# Minibinder variants against a Bacillota alpha/beta hydrolase

The target was an alpha/beta hydrolase from Bacillota, possibly a single domain of the full protein.

Target sequence: MKTTKFYLAKIPVIIWSVESDKVFIYVHGKMSNKESAKLFASIAQSRGYQTISFDLPEHGERKDENYRCNVFNGVFDLRQISAYALANWKTVSLYACSLGAYFSLQAYKDCINCRYGISYQKYV

Starting 66-residue minibinder: MKVYLLRGDNGNIGIGVSKEEALDALEIMKAQDPDVKVTIEPVEDDNEEAIEVFKEKFKKEFGDYL

Structure prediction before any mutation:
């Protein structure tokens, strides 16, 4: 499966699968990392989706940072990932595990806002 | 406008931008965990009360991250 790795500012990111107009943001759970999206991404690819995953604070490549994994930092990072996704895909959806689900629900309004551009164009 | 909130009893969620994305997310969730029970709830994008009810389940588990 094709992967592209890069850093969005300090956030380590993987984009999974061949190019498509639609993406899932994958938010990993406690004691996990961005690579845990592999199974999700392979199934999502078979249905025509790309997946974008990233390391939460204190996880994956970020274990030695002074950037604690709390709701404020997790939501801030998710907002940045969401903004990137909306700039690069026509349709943006989300999948999240446990702790990642908690952060995603805290940022719920921002996820909706991130899709307003797509939804607005669809109805205008 | 509506989004579709998917809730798995394994602690995983999906948010689909449309019914199509929600149904795809459902099938992906089942393919990962065949025993998962998933509910799908259409939610208006300004319905914060419905989201807060869902959040309370996770707050007990992850409140230490606040």
């Amino acid at each position: 499966m094709k992967t592209t790795k890069f850093y969005l500012a300090k956030i380590p990111v993987i984009i999974w699968s061949v190019e498509s107009d639609k993406v899932f943001i994958y938010v990993h759970g406690k004691m996990s990392n961005k690579e845990s999206a592999k199974l999700f991404a392979s199934i999502a690819q078979s249905r025509g989706y790309q997946t974008i995953s990233f390391d939460l604070p204190e996880h994956g490549e970020r274990k030695d940072e002074n950037y604690r994994c709390n709701v404020f930092n997790g939501v801030f990072d998710l907002r940045q990932i969401s903004a990137y996704a909306l700039a690069n895909w026509k349709t943006v959806s989300l999948y999240a595990c446990s702790l990642g689900a908690y952060f995603s629900l805290q940022a719920y309004k921002d996820c909706i806002n991130c899709r307003y551009g797509i939804s607005y164009q669809k109805y205008v | 406008m509506k989004v579709y909130l998917l809730r798995g009893d394994n602690g995983n969620i999906g948010i689909g931008v449309s019914k199509e994305e929600a149904l795809d997310a459902l099938e992906i969730m089942k393919a990962q965990d065949p025993d998962v029970k998933v509910t799908i709830e259409p939610v208006e994008d300004d319905n914060e009360e419905a989201i807060e009810v869902f959040k309370e389940k996770f707050k007990k588990e992850f409140g230490d991250y606040l």

The site comprised a target strand running from T91 to C97 and helical surfaces around L39–R47 and L99–K109. Binder strand 2 paired with that strand, while binder helices 1 and 2 lay against the first and second surfaces, respectively. All structures and binding outcomes were computed predictions, not experimental measurements. Each variant was compared with the baseline, the best design up to that point, and all mutations were in the binder.

## 1. G14→D and K55→L

G14, in strand 2, grazed target L94 and Y95, while K55, in helix 2, lay against target L105 and Q106. Together the mutations were predicted to weaken binding and were discarded. L55 additionally reached target Y102 and K109, whereas D14 made only faint contacts. A carboxylate near hydrophobic side chains may have been costly, but neither mutation was tested alone.

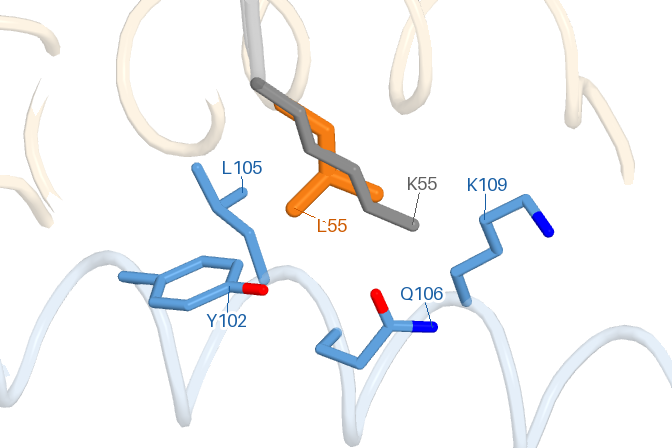
K55→L beside target Y102, L105, Q106 and K109, with the old side chain gray, the new one orange and target residues blue. The close-ups each come from a single predicted structure, whose polar contacts are dashed; only those that persist from model to model count as bonds in the text.

## 2. N12→I and A31→L

N12, in strand 2, hydrogen-bonded to target Y95 and also contacted C97; A31, in helix 1, rested on target I43. Predicted affinity fell sharply, and the baseline stood. The variant could not be placed reliably on the target. Isoleucine cannot form the asparagine side chain's hydrogen bond, although the larger residue at 31 could also have been responsible.

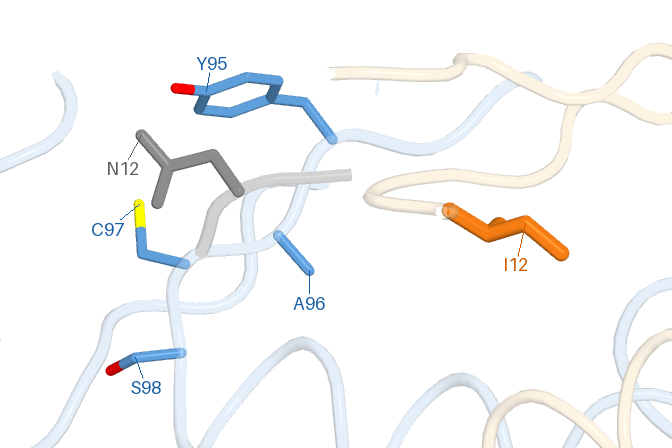
N12→I, laid onto the earlier design's pose, with target Y95, A96, C97 and S98.

## 3. V17→E

The backbone of loop residue V17 hydrogen-bonded to target S93. Predicted binding was essentially unchanged, so valine stayed. E17 lost that bond but contacted target T91 and formed a salt bridge with target R115, possibly an even trade.

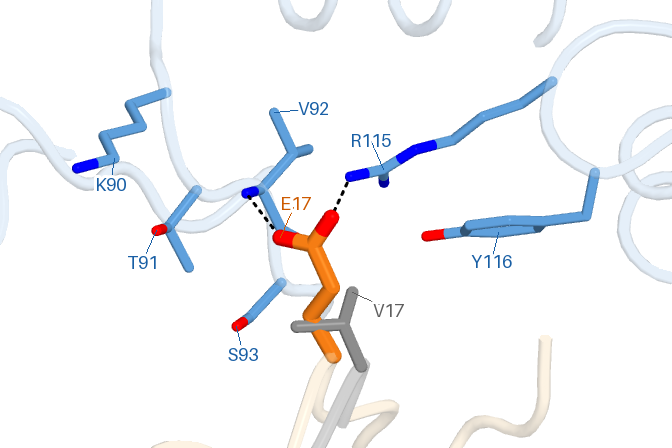
V17→E near target T91, S93 and R115.

## 4. I15→V

I15, in strand 2, met target L94 through both backbone hydrogen bonding and side-chain packing. The shorter residue was predicted to diminish binding and was not kept. V15 retained both interactions and even reached target I112, so the contacts offered no clear explanation. Removing a methyl group may have loosened local packing.

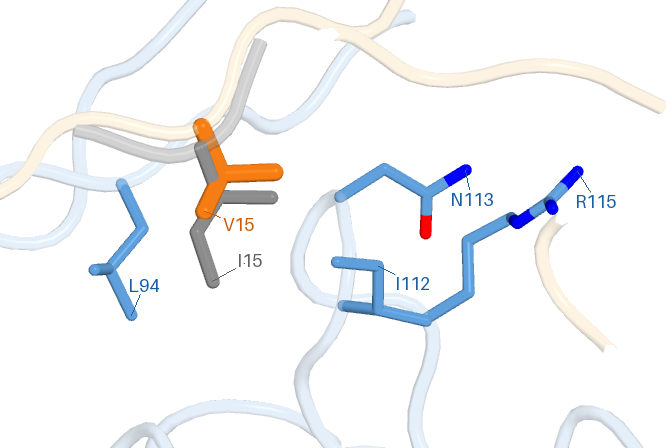
I15→V with target L94, I112, N113 and R115.

## 5. V3→G and D45→V

V3, in strand 1, sat against target Y108 and I112; loop residue D45 had no consistent partner. Predicted binding was weaker, and both mutations were dropped. G3 lost the valine's contacts, V45 only brushed target Y108, and binder I51 no longer touched that tyrosine. Reduced hydrophobic burial was a plausible cause, as was the flexibility glycine brings to a strand.

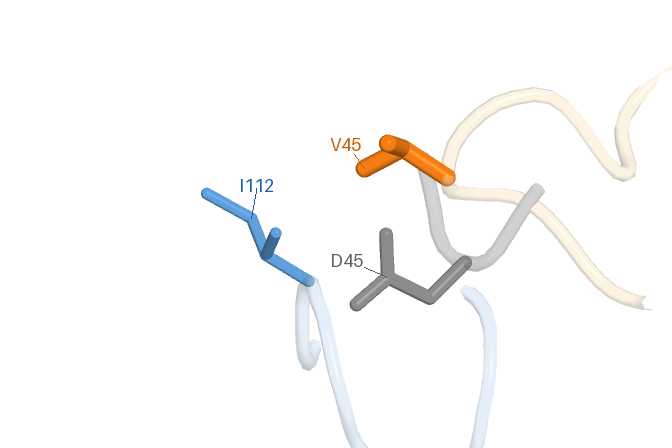
D45→V near target I112, with the old binder laid onto the new pose.

## 6. A31→F

In helix 1, the methyl group of A31 contacted target I43. With phenylalanine there, predicted affinity fell steeply, and the mutation was rejected. F31 still touched I43, but the binder shifted, separating its Q32 from target L39 and F40 and its V3 from target Y108. A bulky hydrophobic group probably did not fit here, which may also have contributed to the result with leucine in variant 2.

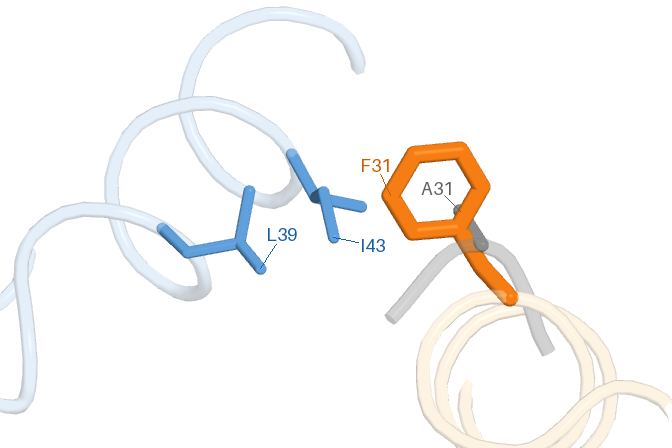
A31→F beside target L39 and I43.

## 7. E27→R and D45→F

E27, in helix 1, lay against target R47, and loop residue D45 lacked a stable contact. The pair left predicted affinity about level and was not adopted. R27 placed a positive charge near R47, while F45 gained packing against target Y108 and C114. The two effects may have cancelled, or both may have been small.

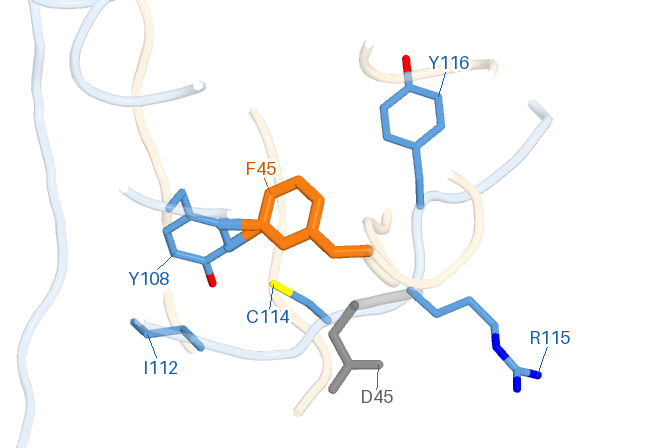
D45→F with target Y108, I112 and C114.

## 8. I13→F and D45→M

I13, in strand 2, paired with the backbone of target A96 and nestled among target A96, A101 and L105. D45, in its loop, engaged nothing steadily. This variant was far inferior by the score and was set aside. F13 kept the pairing and added target L94 and S104, while M45 reached target I112. The added contacts did not explain the loss; the ring may have crowded a pocket sized for isoleucine, though its effect was not isolated.

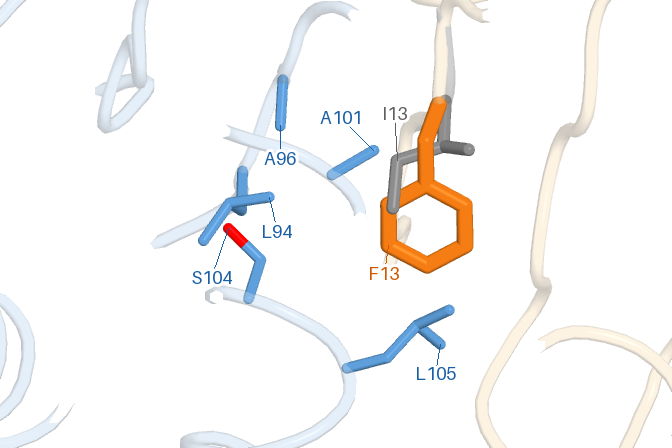
I13→F among target L94, A96, A101, S104 and L105.

## 9. Q32→W

Q32, in helix 1, packed against target L39 and F40 and hydrogen-bonded to target Y95. Tryptophan was predicted to weaken binding, so glutamine remained. W32 preserved the packing but lost the hydrogen bond, suggesting that a well-placed amide was worth more here than extra hydrophobic surface.

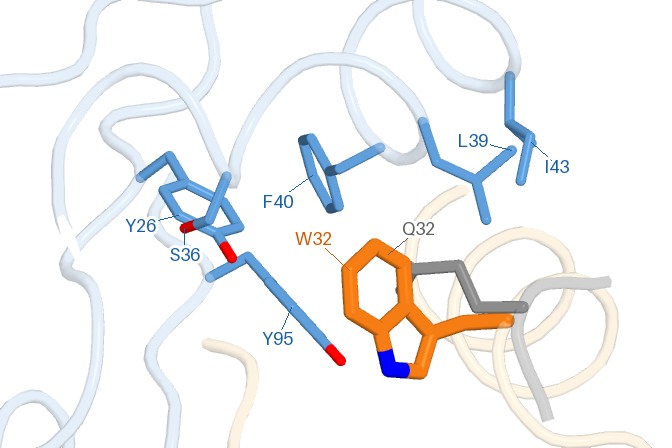
Q32→W with target L39, F40 and Y95.

## 10. G11→S and N12→I

In strand 2, G11 paired with the backbone of target S98, and N12 contacted target Y95 and C97, hydrogen-bonding to the former. Predicted affinity fell, and neither mutation was retained. The binder moved: both new residues merely skimmed target Y120, binder I13 exchanged its backbone partner from target A96 to Y120, and binder I15 paired with target I118. Both variants containing N12→I thus lost the original pose, hinting that the asparagine helped position the strand, although it was never changed alone.

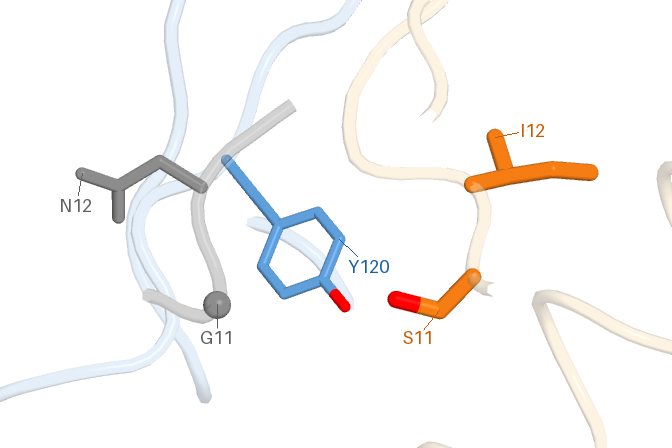
G11→S and N12→I near target Y120, with the old binder laid onto the new pose.

## 11. A25→G

A25, in helix 1, rested against target F24. Predicted binding was weaker with glycine, and the baseline was kept. G25 scarcely reached the ring. The mutation removed a small hydrophobic contact and probably made the helix less stable as well.

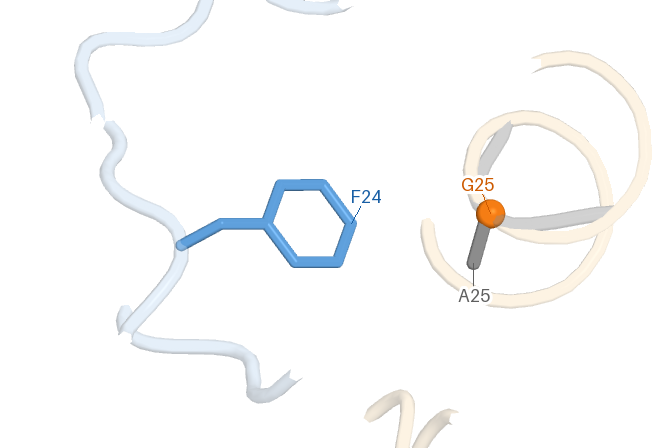
A25→G facing target F24.

## 12. V17→T

Loop residue V17, whose backbone bonded to target S93, was replaced by a polar residue of similar shape. Predicted affinity held steady, and the mutation was not carried forward. T17 lacked that bond and only lightly touched target T91 and V92. Together with variant 3, this suggested a tolerant position.

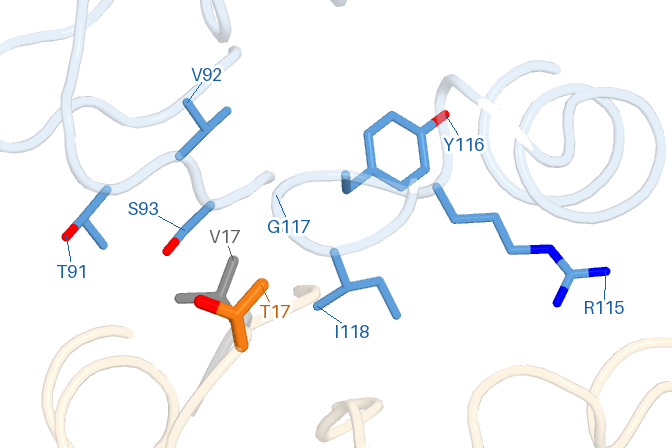
V17→T near target T91, V92 and S93.

## 13. D24→E

D24, in helix 1, packed against target R47 and Y49, forming a salt bridge with the first and a hydrogen bond with the second. Lengthening it was predicted to diminish binding, so aspartate stayed. E24 kept the salt bridge but lost the hydrogen bond, and binder E21 lost contact with Y49. The shorter side chain apparently had the reach to satisfy both partners.

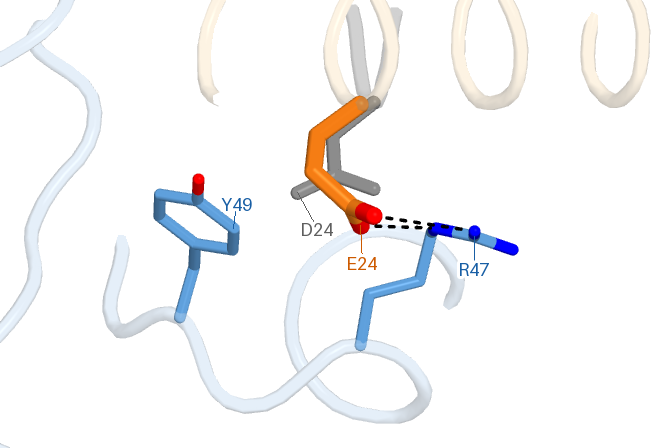
D24→E with target R47 and Y49.

## 14. A31→E and L66→N

A31, in helix 1, touched target I43, while the C-terminal L66 made only glancing contact with target V71 and Y102. The pair was predicted to strengthen binding and became the baseline. E31 kept the I43 contact and formed a salt bridge with target R47, and N66 hydrogen-bonded to Y102. Either polar interaction could have supplied the gain. Unlike leucine or phenylalanine at 31, glutamate offered a flexible chain ending in a charge complementary to R47.

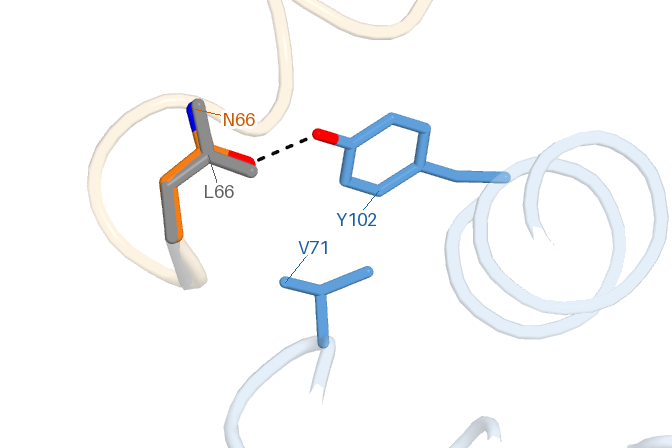
L66→N beside target V71 and Y102.

## 15. E27→K

In the new baseline, E27 of helix 1 was only just in contact with target R47. Reversing its charge had no appreciable effect on predicted binding, and the baseline stood. K27 packed against R47 despite their like charges. As with arginine in variant 7, charge seemed to matter little here, perhaps because the side chain could point toward solvent.

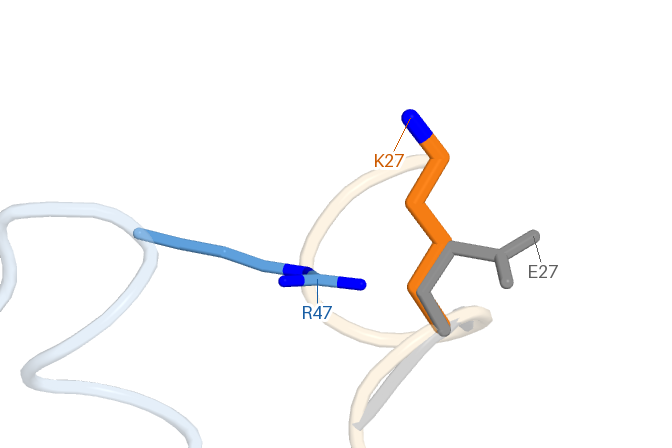
E27→K next to target R47.

## 16. I15→M and E44→P

I15, in strand 2, paired with and packed against target L94; E44, in strand 3, had no regular target contact. Predicted affinity fell, and both were left unchanged. M15 kept its L94 interactions and extended to target L105 and Y108, while P44 grazed Y108. Binder V17 and E21 lost their contacts with target S93, and binder K55 with target Q106. Methionine may have fitted less well than isoleucine, or proline may have distorted strand 3.

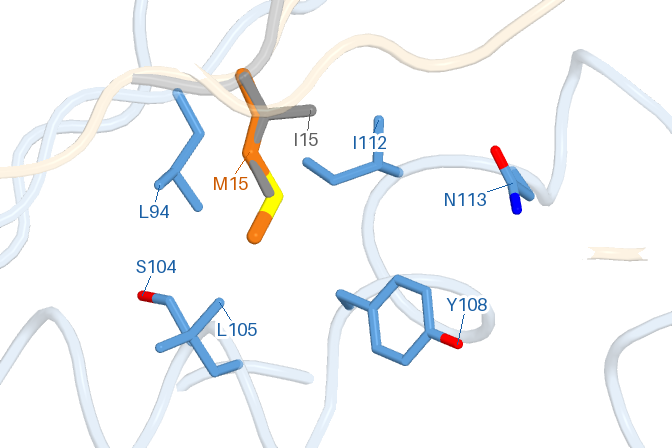
I15→M with target L94, L105 and Y108.

## 17. K59→E

K59, in helix 2, lay against target Y102. This single mutation was predicted to boost binding and joined the baseline. E59 kept the packing and added a hydrogen bond to Y102, a likely source of the gain because a carboxylate readily accepts one from a tyrosine hydroxyl. Elsewhere, the backbone of binder D45 gained a hydrogen bond to target Y108.

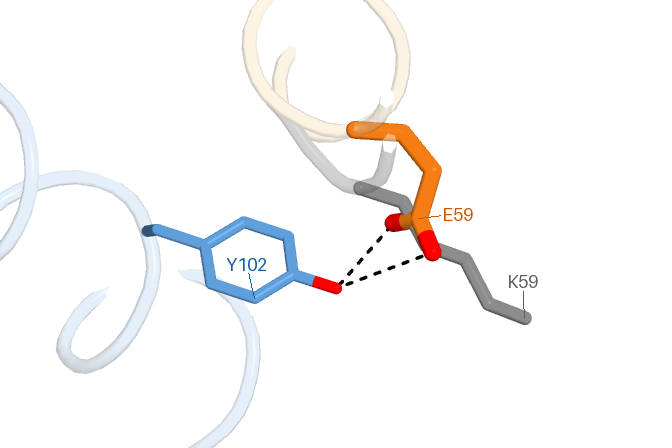
K59→E beside target Y102.

## 18. I51→V and F62→M

Both residues lay in helix 2, I51 against target L105, Y108 and K109, and F62 against target S98, L99 and Y102. Predicted binding was much weaker, and the pair was rejected. V51 retained only Y108, while M62 kept the phenylalanine's partners and added target K30. The bond between binder D45 and target Y108 also disappeared. Lost reach at 51 or the missing ring at 62 could each have loosened the helix's packing.

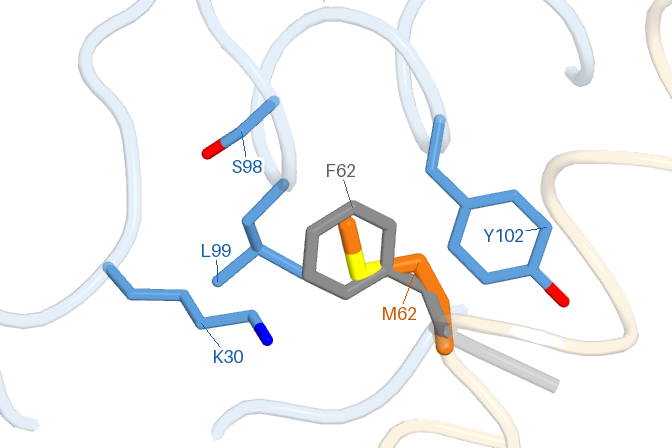
F62→M with target K30, S98, L99 and Y102.

## Final design

The best design was variant 17, carrying A31→E, K59→E and L66→N, and its predicted binding was far stronger than that of the starting design.

Final sequence: MKVYLLRGDNGNIGIGVSKEEALDALEIMKEQDPDVKVTIEPVEDDNEEAIEVFKEKFEKEFGDYN

Its interface was modelled with confidence. E59 and N66 both hydrogen-bonded to target Y102. E31 still touched target I43, but its salt bridge with target R47 was absent from the final model, leaving that interaction uncertain.

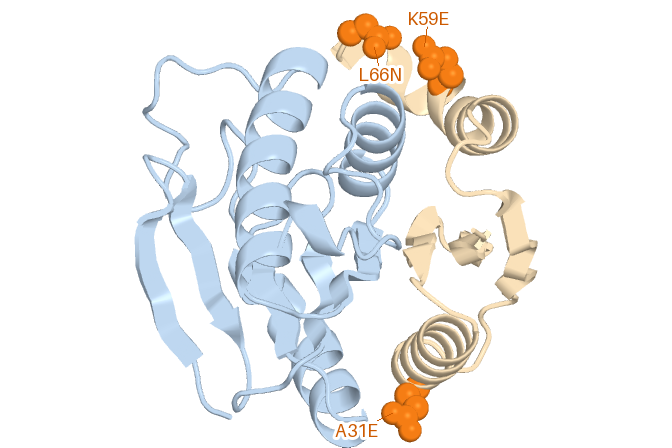
The final complex, with the target pale blue, the binder pale orange and side chains that differ from the start as orange spheres.

## What the predictions favored

The predictions favored a binder strand paired through G11, I13 and I15 with target S98, A96 and L94, with isoleucine side chains at 13 and 15 and asparagine at 12 bonding to target Y95. Only the preference at 15 was tested by a single mutation.

Helix 1 was best served by precisely sized residues: aspartate at 24 for target R47 and Y49, alanine at 25 against target F24, and glutamine at 32 for target Y95. Position 31 accommodated alanine or glutamate. Helix 2 covered target L99–K109 with hydrophobic I51, F54, F58 and F62, although F54 and F58, like I28 and Y65 elsewhere in the interface, were never varied. Beside these, the predictions favored hydrogen-bonding partners for target Y102: glutamate at 59 and, less certainly, asparagine at 66. Binder positions 17 and 27 tolerated the substitutions tried.

Changes to avoid were bulky hydrophobic residues at 31, trimming I15 or A25, and giving up the hydrogen bonds of D24 or Q32. Variants that enlarged I13, removed the V3 side chain, or replaced N12 or the I51 and F62 pair were also disfavored, though always as double mutants. Additional contacts alone did not reliably raise predicted affinity.